Side-chain swaps in a minibinder against a DUF1048 protein

The target is a DUF1048 domain-containing protein from Lactobacillales.

Target sequence: MSNFKALIKKVVGDKKEYKEYKRRIAALPVEYRQVFQEIEKYAWHFSDHSGANMFNALTDLLDLFEEGAANGTPIKNITGEKVGDFAETIVNEVAGKWTDKQKEKLNHQFSKQ

Starting binder sequence: SKKKLFAKIFIILVKDYQKDTGKDKLDEEDKKDILIIFKMNYDEISKLTGLSPEEFKKLFKKIKDYLKKGDNKFDDSLIEYILKN

Modelled complex:
């Protein structure tokens, strides 16, 4: 399969995965859904280079919100008291994965001696 | 050209999205979804097009600006828009 055809197939598959993710959010109890959506909004606003990493991080968070909602876990026990600080932590961790990848590329570029 | 290939990939995503939803006219939530799905493929698009991170960021902003215009066409008009400096 050509690199272009492979990309298009992945984009179509990612669209299906994203639609399921949105369905899961909509199924959350309203209290949990509202907080999750505000974290999501913040996170995507600051995501420049790492859409896959951000999606994975938000999917992991959605797992926790689903589990918490099912078990009656207070939202503050998922995010901590300051939801904004928590959202910033997600953004910083995702950004760090991208910069680590760039650092590894730079190291590899000059690894033969 | 790298810009032209970037625009073509985006158009294909939009057309696929419209086919799945049956929508001719995208609302604001549709546009947000499409941008996210496109961005989820940053690495693959960058590799295929040869775009640098800064070039991608600039072109992605142009796509967002284009979507803010109400009567969007997802054809050669978008390609022409992306190719402008």
């Amino acid at each position: 399969m050509s690199n272009f055809k492979a990309l298009i197939k992945k984009v179509v598959g990612d669209k299906k995965e994203y639609k399921e993710y949105k369905r899961r959010i909509a199924a959350l109890p309203v209290e949990y859904r509202q907080v999750f959506q505000e974290i999501e909004k913040y996170a995507w606003h600051f995501s420049d280079h790492s859409g896959a990493n951000m999606f994975n991080a938000l999917t992991d968070l959605l797992d926790l919100f689903e589990e918490g909602a099912a078990n009656g876990t207070p939202i503050k026990n998922i995010t901590g008291e300051k939801v904004g600080d928590f959202a910033e932590t997600i953004v910083n961790e995702v950004a760090g994965k991208w910069t680590d990848k760039q650092k590894e590329k730079l190291n590899h570029q000059f690894s033969k001696q | 050209s790298k810009k032209k290939l970037f625009a073509k990939i985006f158009i294909i995503l939009v057309k696929d999205y419209q086919k799945d939803t049956g929508k001719d006219k995208l609302d604001e939530e549709d546009k947000k979804d499409i941008l996210i799905i496109f961005k989820m493929n940053y690495d693959e698009i960058s590799k295929l097009t040869g775009l640098s991170p800064e070039e991608f960021k600039k072109l992605f902003k142009k796509i967002k600006d284009y979507l803010k215009k109400g009567d969007n066409k997802f054809d050669d008009s978008l390609i022409e828009y992306i190719l402008k400096n």

All structures here are computed, and every effect on binding is judged from a prediction model's assessment of the interface, not from measurement.

The first mutant is D33N, in binder helix 2. Asp33 hydrogen-bonds to target Tyr18, forms a salt bridge with target Lys22 and rests against both. The swap is predicted to be deleterious, so the starting design remains the current lead. Asn33 keeps the Tyr18 contacts but lets go of Lys22. Since the side chains are nearly the same shape, the missing charge is the likely cost.

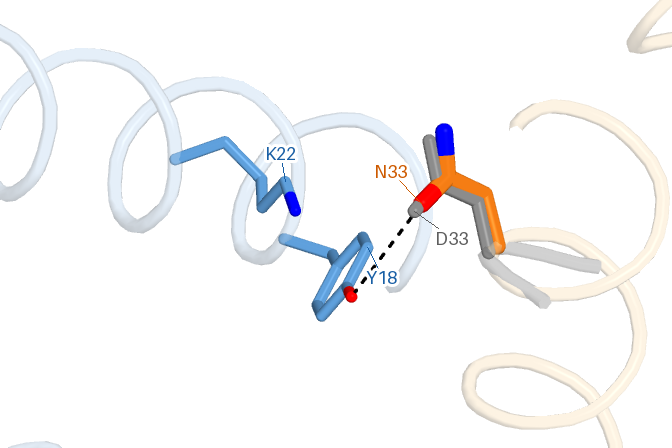
D33N beside target Tyr18 and Lys22, with the old side chain in gray, the new one in orange and target residues in blue. The close-ups each come from a single predicted structure, whose polar contacts are dashed; the text counts only contacts that most of the models share.

One turn along, I36S replaces an isoleucine lying against target Tyr18 and Trp44. Predicted binding is reduced. Ser36 still touches Tyr18 and adds a hydrogen bond to it, but cannot reach Trp44. A small hydroxyl is probably a poor substitute for hydrophobic cover over these aromatic rings.

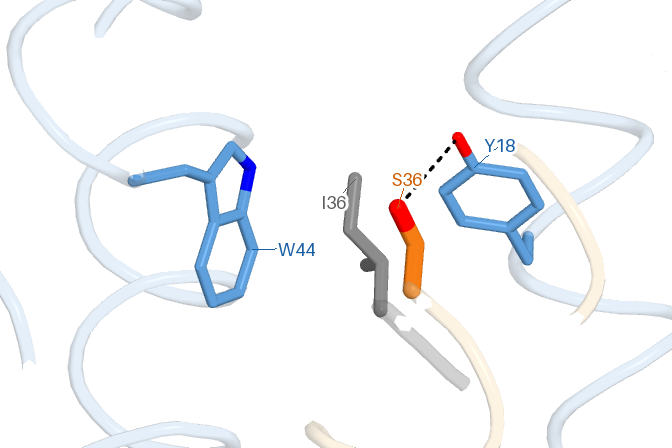
I36S with target Tyr18 and Trp44.

In helix 1, Y17W changes a tyrosine that only grazes target Lys15. This mutant is predicted to bind better and becomes the current lead. Trp17 lies against target Lys15 and Lys19, suggesting that its larger ring gives the long hydrocarbon stems of the lysines a surface to rest on.

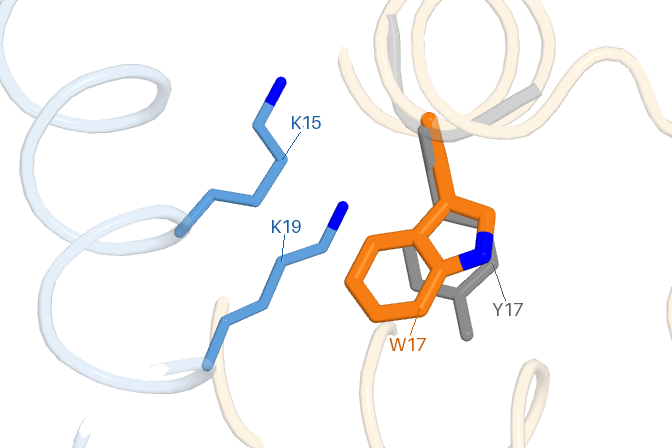
Y17W with target Lys15 and Lys19.

The next mutant combines M40L, N41I and P53M. Met40 touches target Asp14, Gly51 and Phe55; Asn41 hydrogen-bonds to target Lys10 and Asp14 and contacts Leu7 and Val11; Pro53, in helix 3, sits against target Trp98. Predicted binding is greatly reduced. Leu40 retains only Phe55, Ile41 meets Val11 and Asp14 without hydrogen bonds, and Met53 finds no lasting partner. Placing a nonpolar group against Asp14 may be costly, but the swaps cannot be judged separately here.

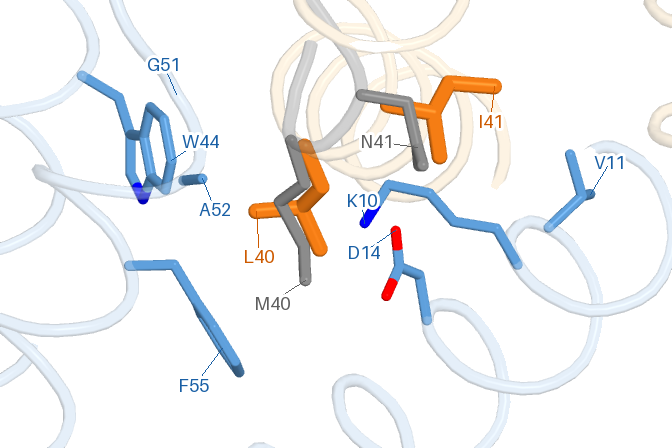
M40L and N41I with target residues including Lys10, Asp14 and Phe55.

N41W alone replaces the same asparagine, the hydrogen-bond partner of target Lys10 and Asp14. It is predicted to be deleterious. Trp41 spreads over target Leu7, Lys10, Val11 and Asp14, but the hydrogen bonds disappear and binder Ile45 loses Leu7. Extra bulk apparently does not compensate for leaving the charged groups without their polar partner.

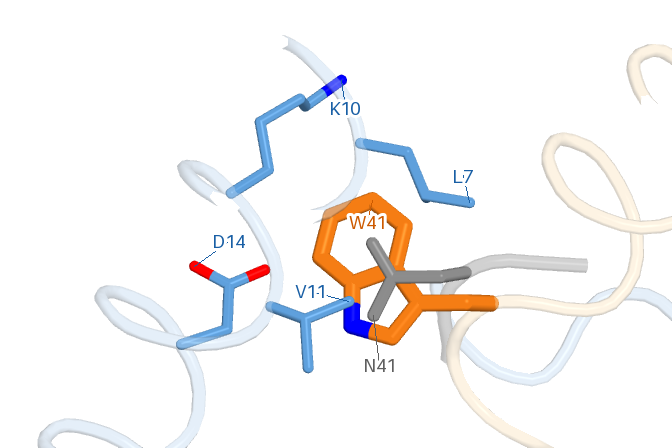
N41W with target Leu7, Lys10, Val11 and Asp14.

I12A, M40I and F60L come together. Ile12 contacts target Phe4 and Ile8, Met40 contacts target Asp14, Gly51 and Phe55, and Phe60 in helix 3 has no consistent target contact. The combination is predicted to be neutral and is not kept. Ala12 loses Phe4, Ile40 trades Asp14 for target Trp44, and Leu60 reaches target Asp48. Gains and losses may cancel, or each may be small.

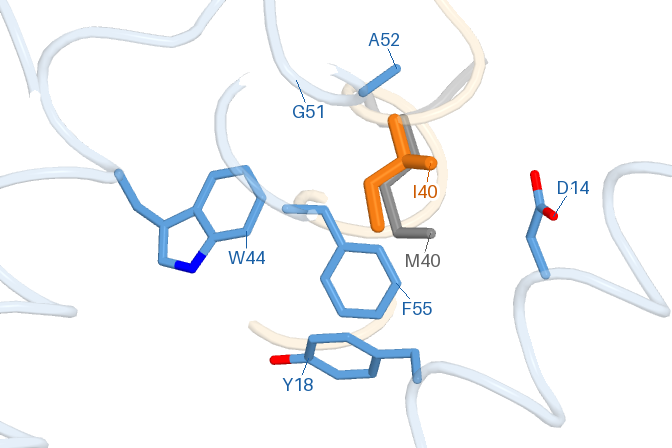
M40I, from the combined mutant, with target residues including Trp44, Gly51 and Phe55.

M40I is then made by itself, at the methionine beside target Asp14, Gly51 and Phe55. Predicted binding is essentially unchanged, and the current lead keeps Met40. Ile40 holds Gly51 and Phe55 while giving up Asp14, so it seems to fill this hydrophobic site about as well.

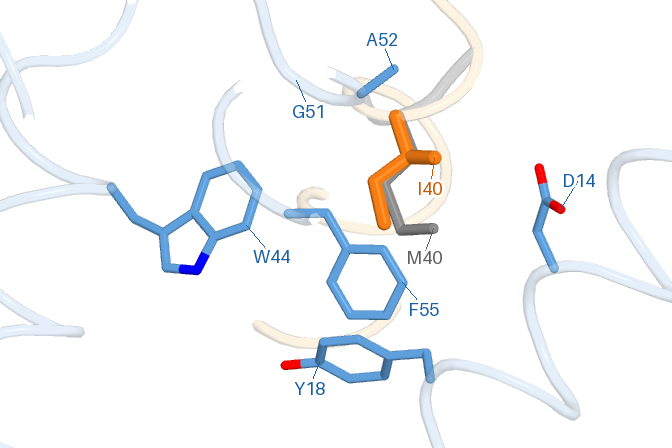
M40I alone, with target residues including Asp14, Gly51 and Phe55.

I9V shortens a helix 1 side chain that touches target Phe4 and Leu7. The swap is predicted to be neutral and is left behind. Val9 keeps only Leu7, perhaps at little cost because other binder residues also cover Phe4.

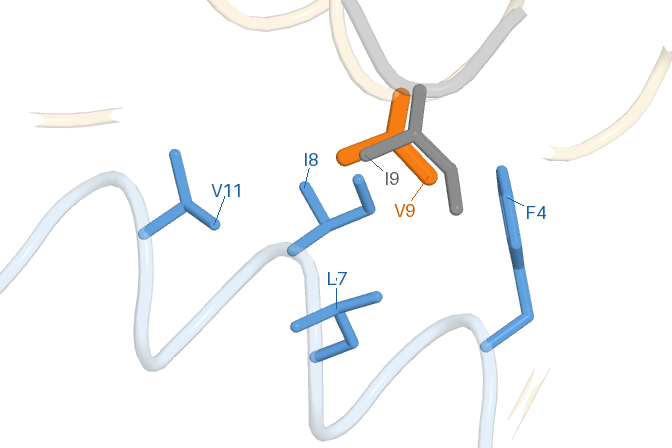
I9V with target Phe4, Leu7, Ile8 and Val11.

I12V makes the same trim at the isoleucine against target Phe4 and Ile8. With predicted binding about the same, the current lead stands. Val12 retains Ile8 and loses Phe4, as Ala12 did, which suggests that this position does not need to reach Phe4.

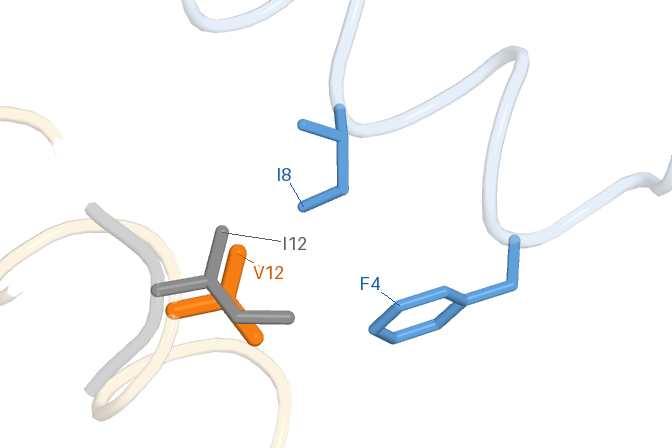
I12V with target Phe4 and Ile8.

In helix 2, E29W replaces a glutamate that forms a salt bridge with target Lys22. The mutant is predicted to bind worse. Trp29 makes no stable contact with the target, so the likely problem is giving up negative charge near a lysine-rich surface for no packing in return.

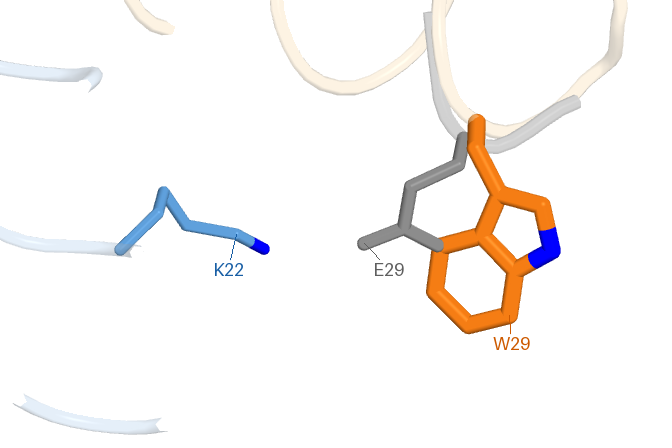
E29W with target Lys22.

D33L returns to the aspartate that hydrogen-bonds to target Tyr18 and pairs with Lys22. Predicted binding is reduced. Leu33 still leans on Tyr18 but makes neither polar interaction, and binder Glu29 also loses its bridge to Lys22. Together with D33N, this points to a preference for an acidic side chain here.

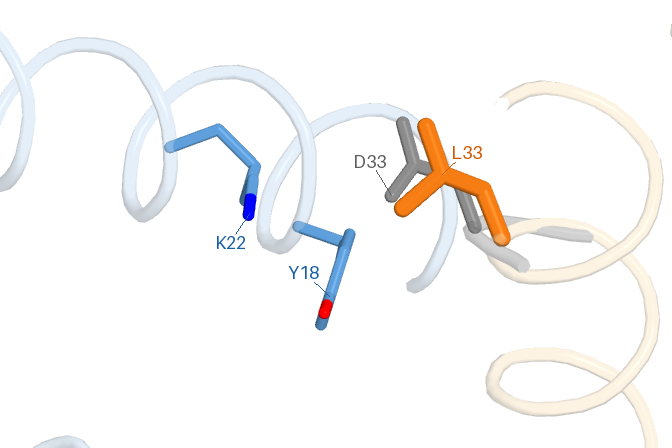
D33L with target Tyr18 and Lys22.

N41S shortens the asparagine that bonds to target Lys10 and Asp14 and touches Leu7 and Val11. The swap is predicted to be beneficial and joins Y17W in the current lead. Ser41 preserves the hydrogen bonds, while binder Ile37 now meets Asp14 and the backbone of binder Met40 bonds to Lys10. Unlike isoleucine or tryptophan, serine may satisfy the charged groups while letting helix 2 settle closer.

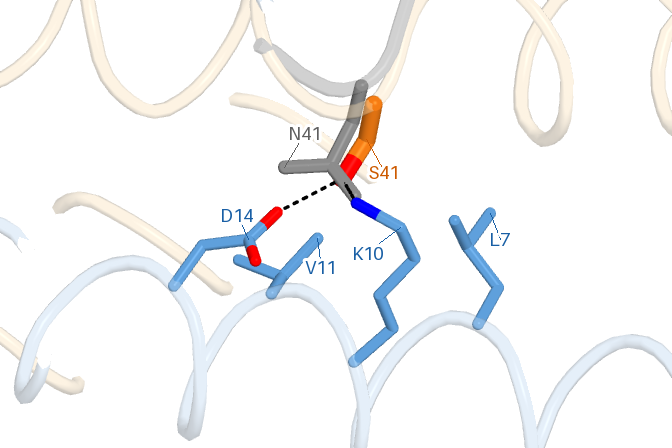
N41S with target Leu7, Lys10, Val11 and Asp14.

Next come E29D, P53T and K57T. Glu29 and Lys57 form salt bridges with target Lys22 and Asp48, respectively, and Pro53 rests on target Trp98. The set is predicted to be neutral and is not carried forward. Thr53 keeps Trp98, but Asp29 and Thr57 disengage, and binder Asp33 loses its bridge to Lys22. These particular ion pairs may matter less than having negative charge near Lys22, which Asp29 preserves.

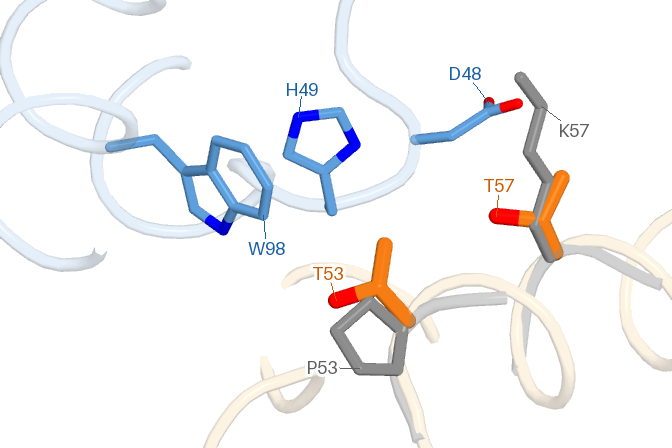
P53T and K57T with target Asp48, His49 and Trp98.

M40I, E44S and I45E all fall in helix 2. Met40 now touches target Asp14, Tyr18 and Phe55 and bonds to Lys10 through its backbone; Glu44 pairs with target Lys10; Ile45 contacts target Leu7. Predicted binding is improved, and all three swaps enter the current lead. Ile40 sits among target Asp14, Trp44, Gly51 and Phe55, Ser44 makes only glancing contact, and Glu45 lies against Lys10. Binder Phe6 gains target Leu7, and binder Lys8 and Ile9 gain target Phe4, although salt bridges to target Lys22 and Lys101 are lost. M40I was neutral in an earlier background, so the gain may come from the other swaps or from the combination.

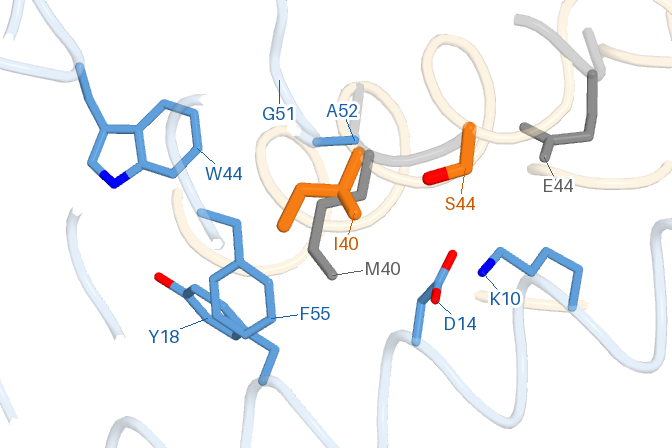
M40I and E44S with target residues including Lys10, Trp44 and Phe55.

D43V changes an aspartate that lies along target Ser50, Gly51 and Ala52 and hydrogen-bonds to the Gly51 backbone. It is predicted to be deleterious. Val43 merely brushes Ala52. This spot, where a target loop turns into a helix, probably favors a group that can accept a backbone hydrogen bond, which valine's side chain cannot.

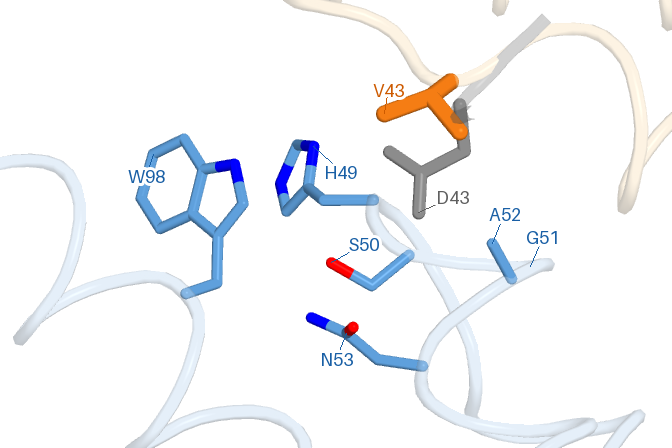
D43V with target residues including Ser50, Gly51 and Ala52.

I40L moves the branch point of the side chain nestled among target Asp14, Trp44, Gly51 and Phe55. This mutant is predicted to bind worse. Leu40 exchanges Trp44 for target Tyr18, and binder Leu48 loses target Leu7. The two isomers are similarly hydrophobic, so shape is the likely difference.

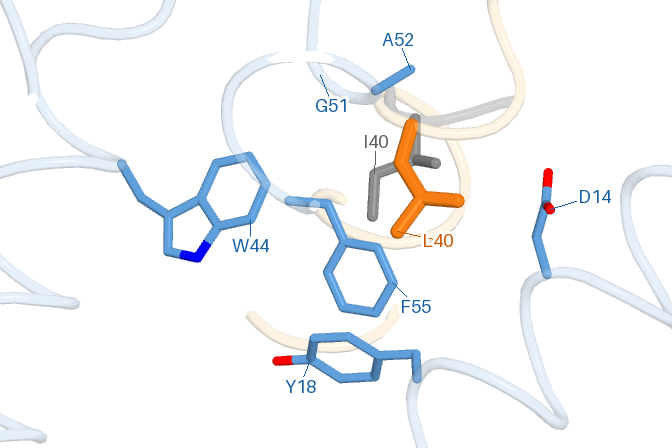
I40L with target residues including Tyr18, Trp44 and Phe55.

Back in helix 1, D20N alters an aspartate that forms salt bridges with target Lys15 and Lys19. Predicted binding is reduced. Asn20 hardly engages either lysine, and new salt bridges elsewhere do not make up the difference. The charge itself appears to matter at this position.

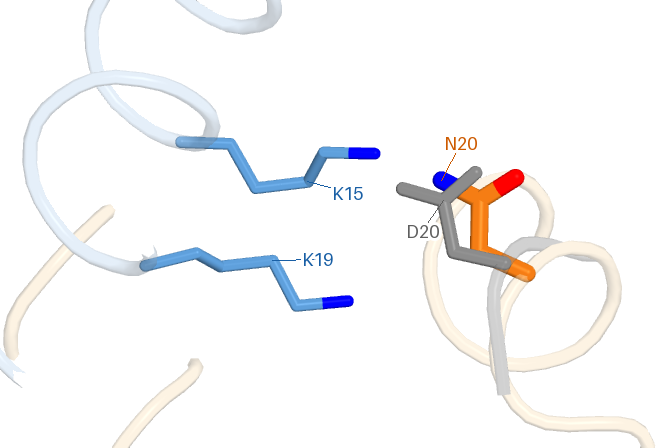
D20N with target Lys15 and Lys19.

Another mutant carries L5F, L13F and S41A. Leu5 touches target Phe4, Leu13 touches target Val11 and Lys15, and Ser41 contacts Val11 and hydrogen-bonds to target Asp14. Together the swaps are predicted to be strongly deleterious. Phe5 adds target Asn3 and Leu7, Phe13 keeps the same partners, and Ala41 bonds to Asp14 only through its backbone. Binder Phe6, Lys8 and Ile9 all lose contacts. The larger rings may disturb the fit of helix 1, and the missing hydroxyl may contribute, but neither cause is isolated.

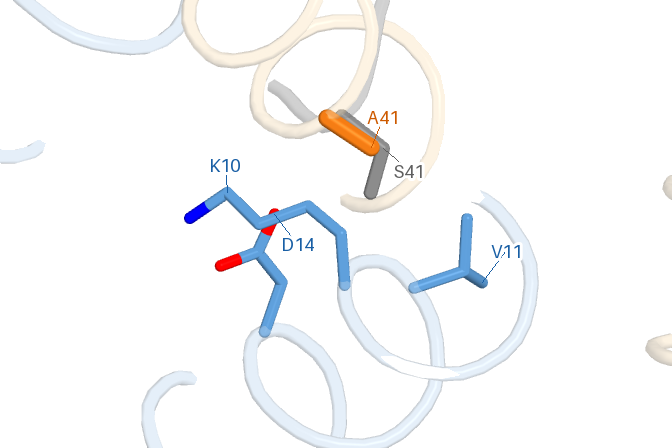
S41A with target Lys10, Val11 and Asp14.

L13Y, I37M and K39V span helices 1 and 2. Leu13 contacts target Val11 and Lys15; Ile37 contacts target Asp14, Lys15 and Tyr18; Lys39 hydrogen-bonds to the backbone of target Ser47 and touches Gly51. The mutant is predicted to bind far worse. Tyr13 loses Lys15, Met37 loses Asp14, and Val39 only skims the target loop region. The binder shifts position, and its Leu5, Phe6 and Lys8 come away from the target's Phe4 and Leu7 patch. This suggests a broad loss of fit that cannot be assigned to one swap.

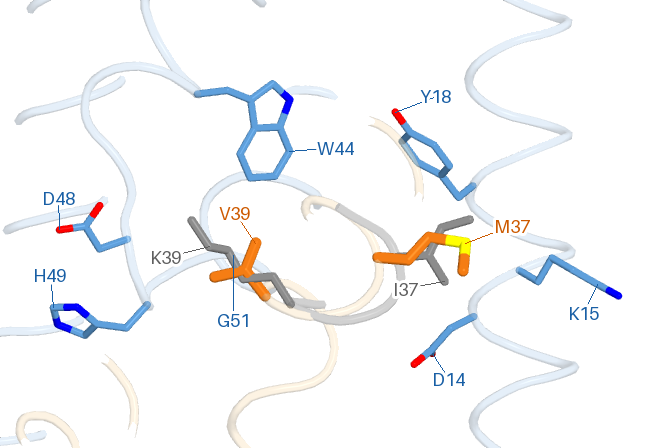
K39V and I37M with target residues including Asp14, Tyr18, Trp44 and Gly51.

The best design overall carries Y17W, M40I, N41S, E44S and I45E. It is predicted to bind far better than the starting design, and its interface is modelled with confidence.

Final binder sequence: SKKKLFAKIFIILVKDWQKDTGKDKLDEEDKKDILIIFKISYDSESKLTGLSPEEFKKLFKKIKDYLKKGDNKFDDSLIEYILKN

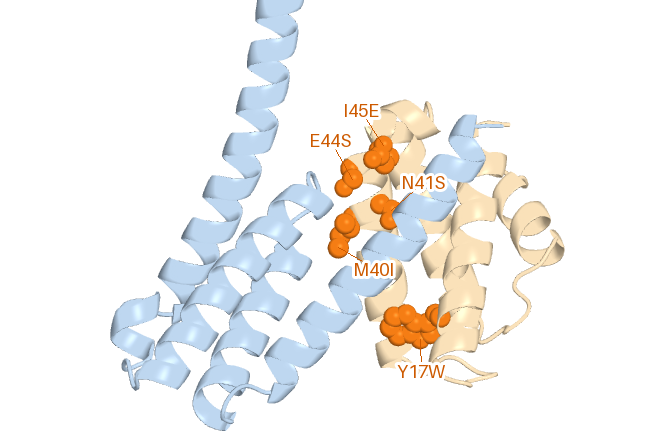
The final complex, with the target in pale blue, the binder in pale orange and side chains that differ from the start as orange spheres.

The predictions favor a binder whose first two helices carry the interface. In helix 1, hydrophobic residues at 5, 6, 9, 12 and 13 cover target Phe4, Leu7, Ile8 and Val11, with valine tolerated at 9 or 12. Farther along, target Lys15 and Lys19 favor a broad aromatic ring at binder position 17 and an acid at 20, with binder Asp16 also pairing with Lys15.

In helix 2, the predictions favor acids at 29 and 33, even though their salt bridges to target Lys22 do not persist, and hydrophobic bulk at 36 against target Tyr18 and Trp44. Position 40 suits isoleucine or methionine against target Phe55, 41 a small hydrogen-bonding side chain facing target Asp14, and 43 an aspartate at the backbone of target Gly51. Binder Ser44 and Glu45 are supported only as a set with Ile40.

The swaps to avoid, by these predictions, remove the charge at binder positions 20, 29, 33 or 43, or put serine at 36, leucine at 40 or a bulky nonpolar residue at 41. Aromatics at 5 and 13, methionine at 37 and valine at 39 also call for caution, though they appear only in combined mutants.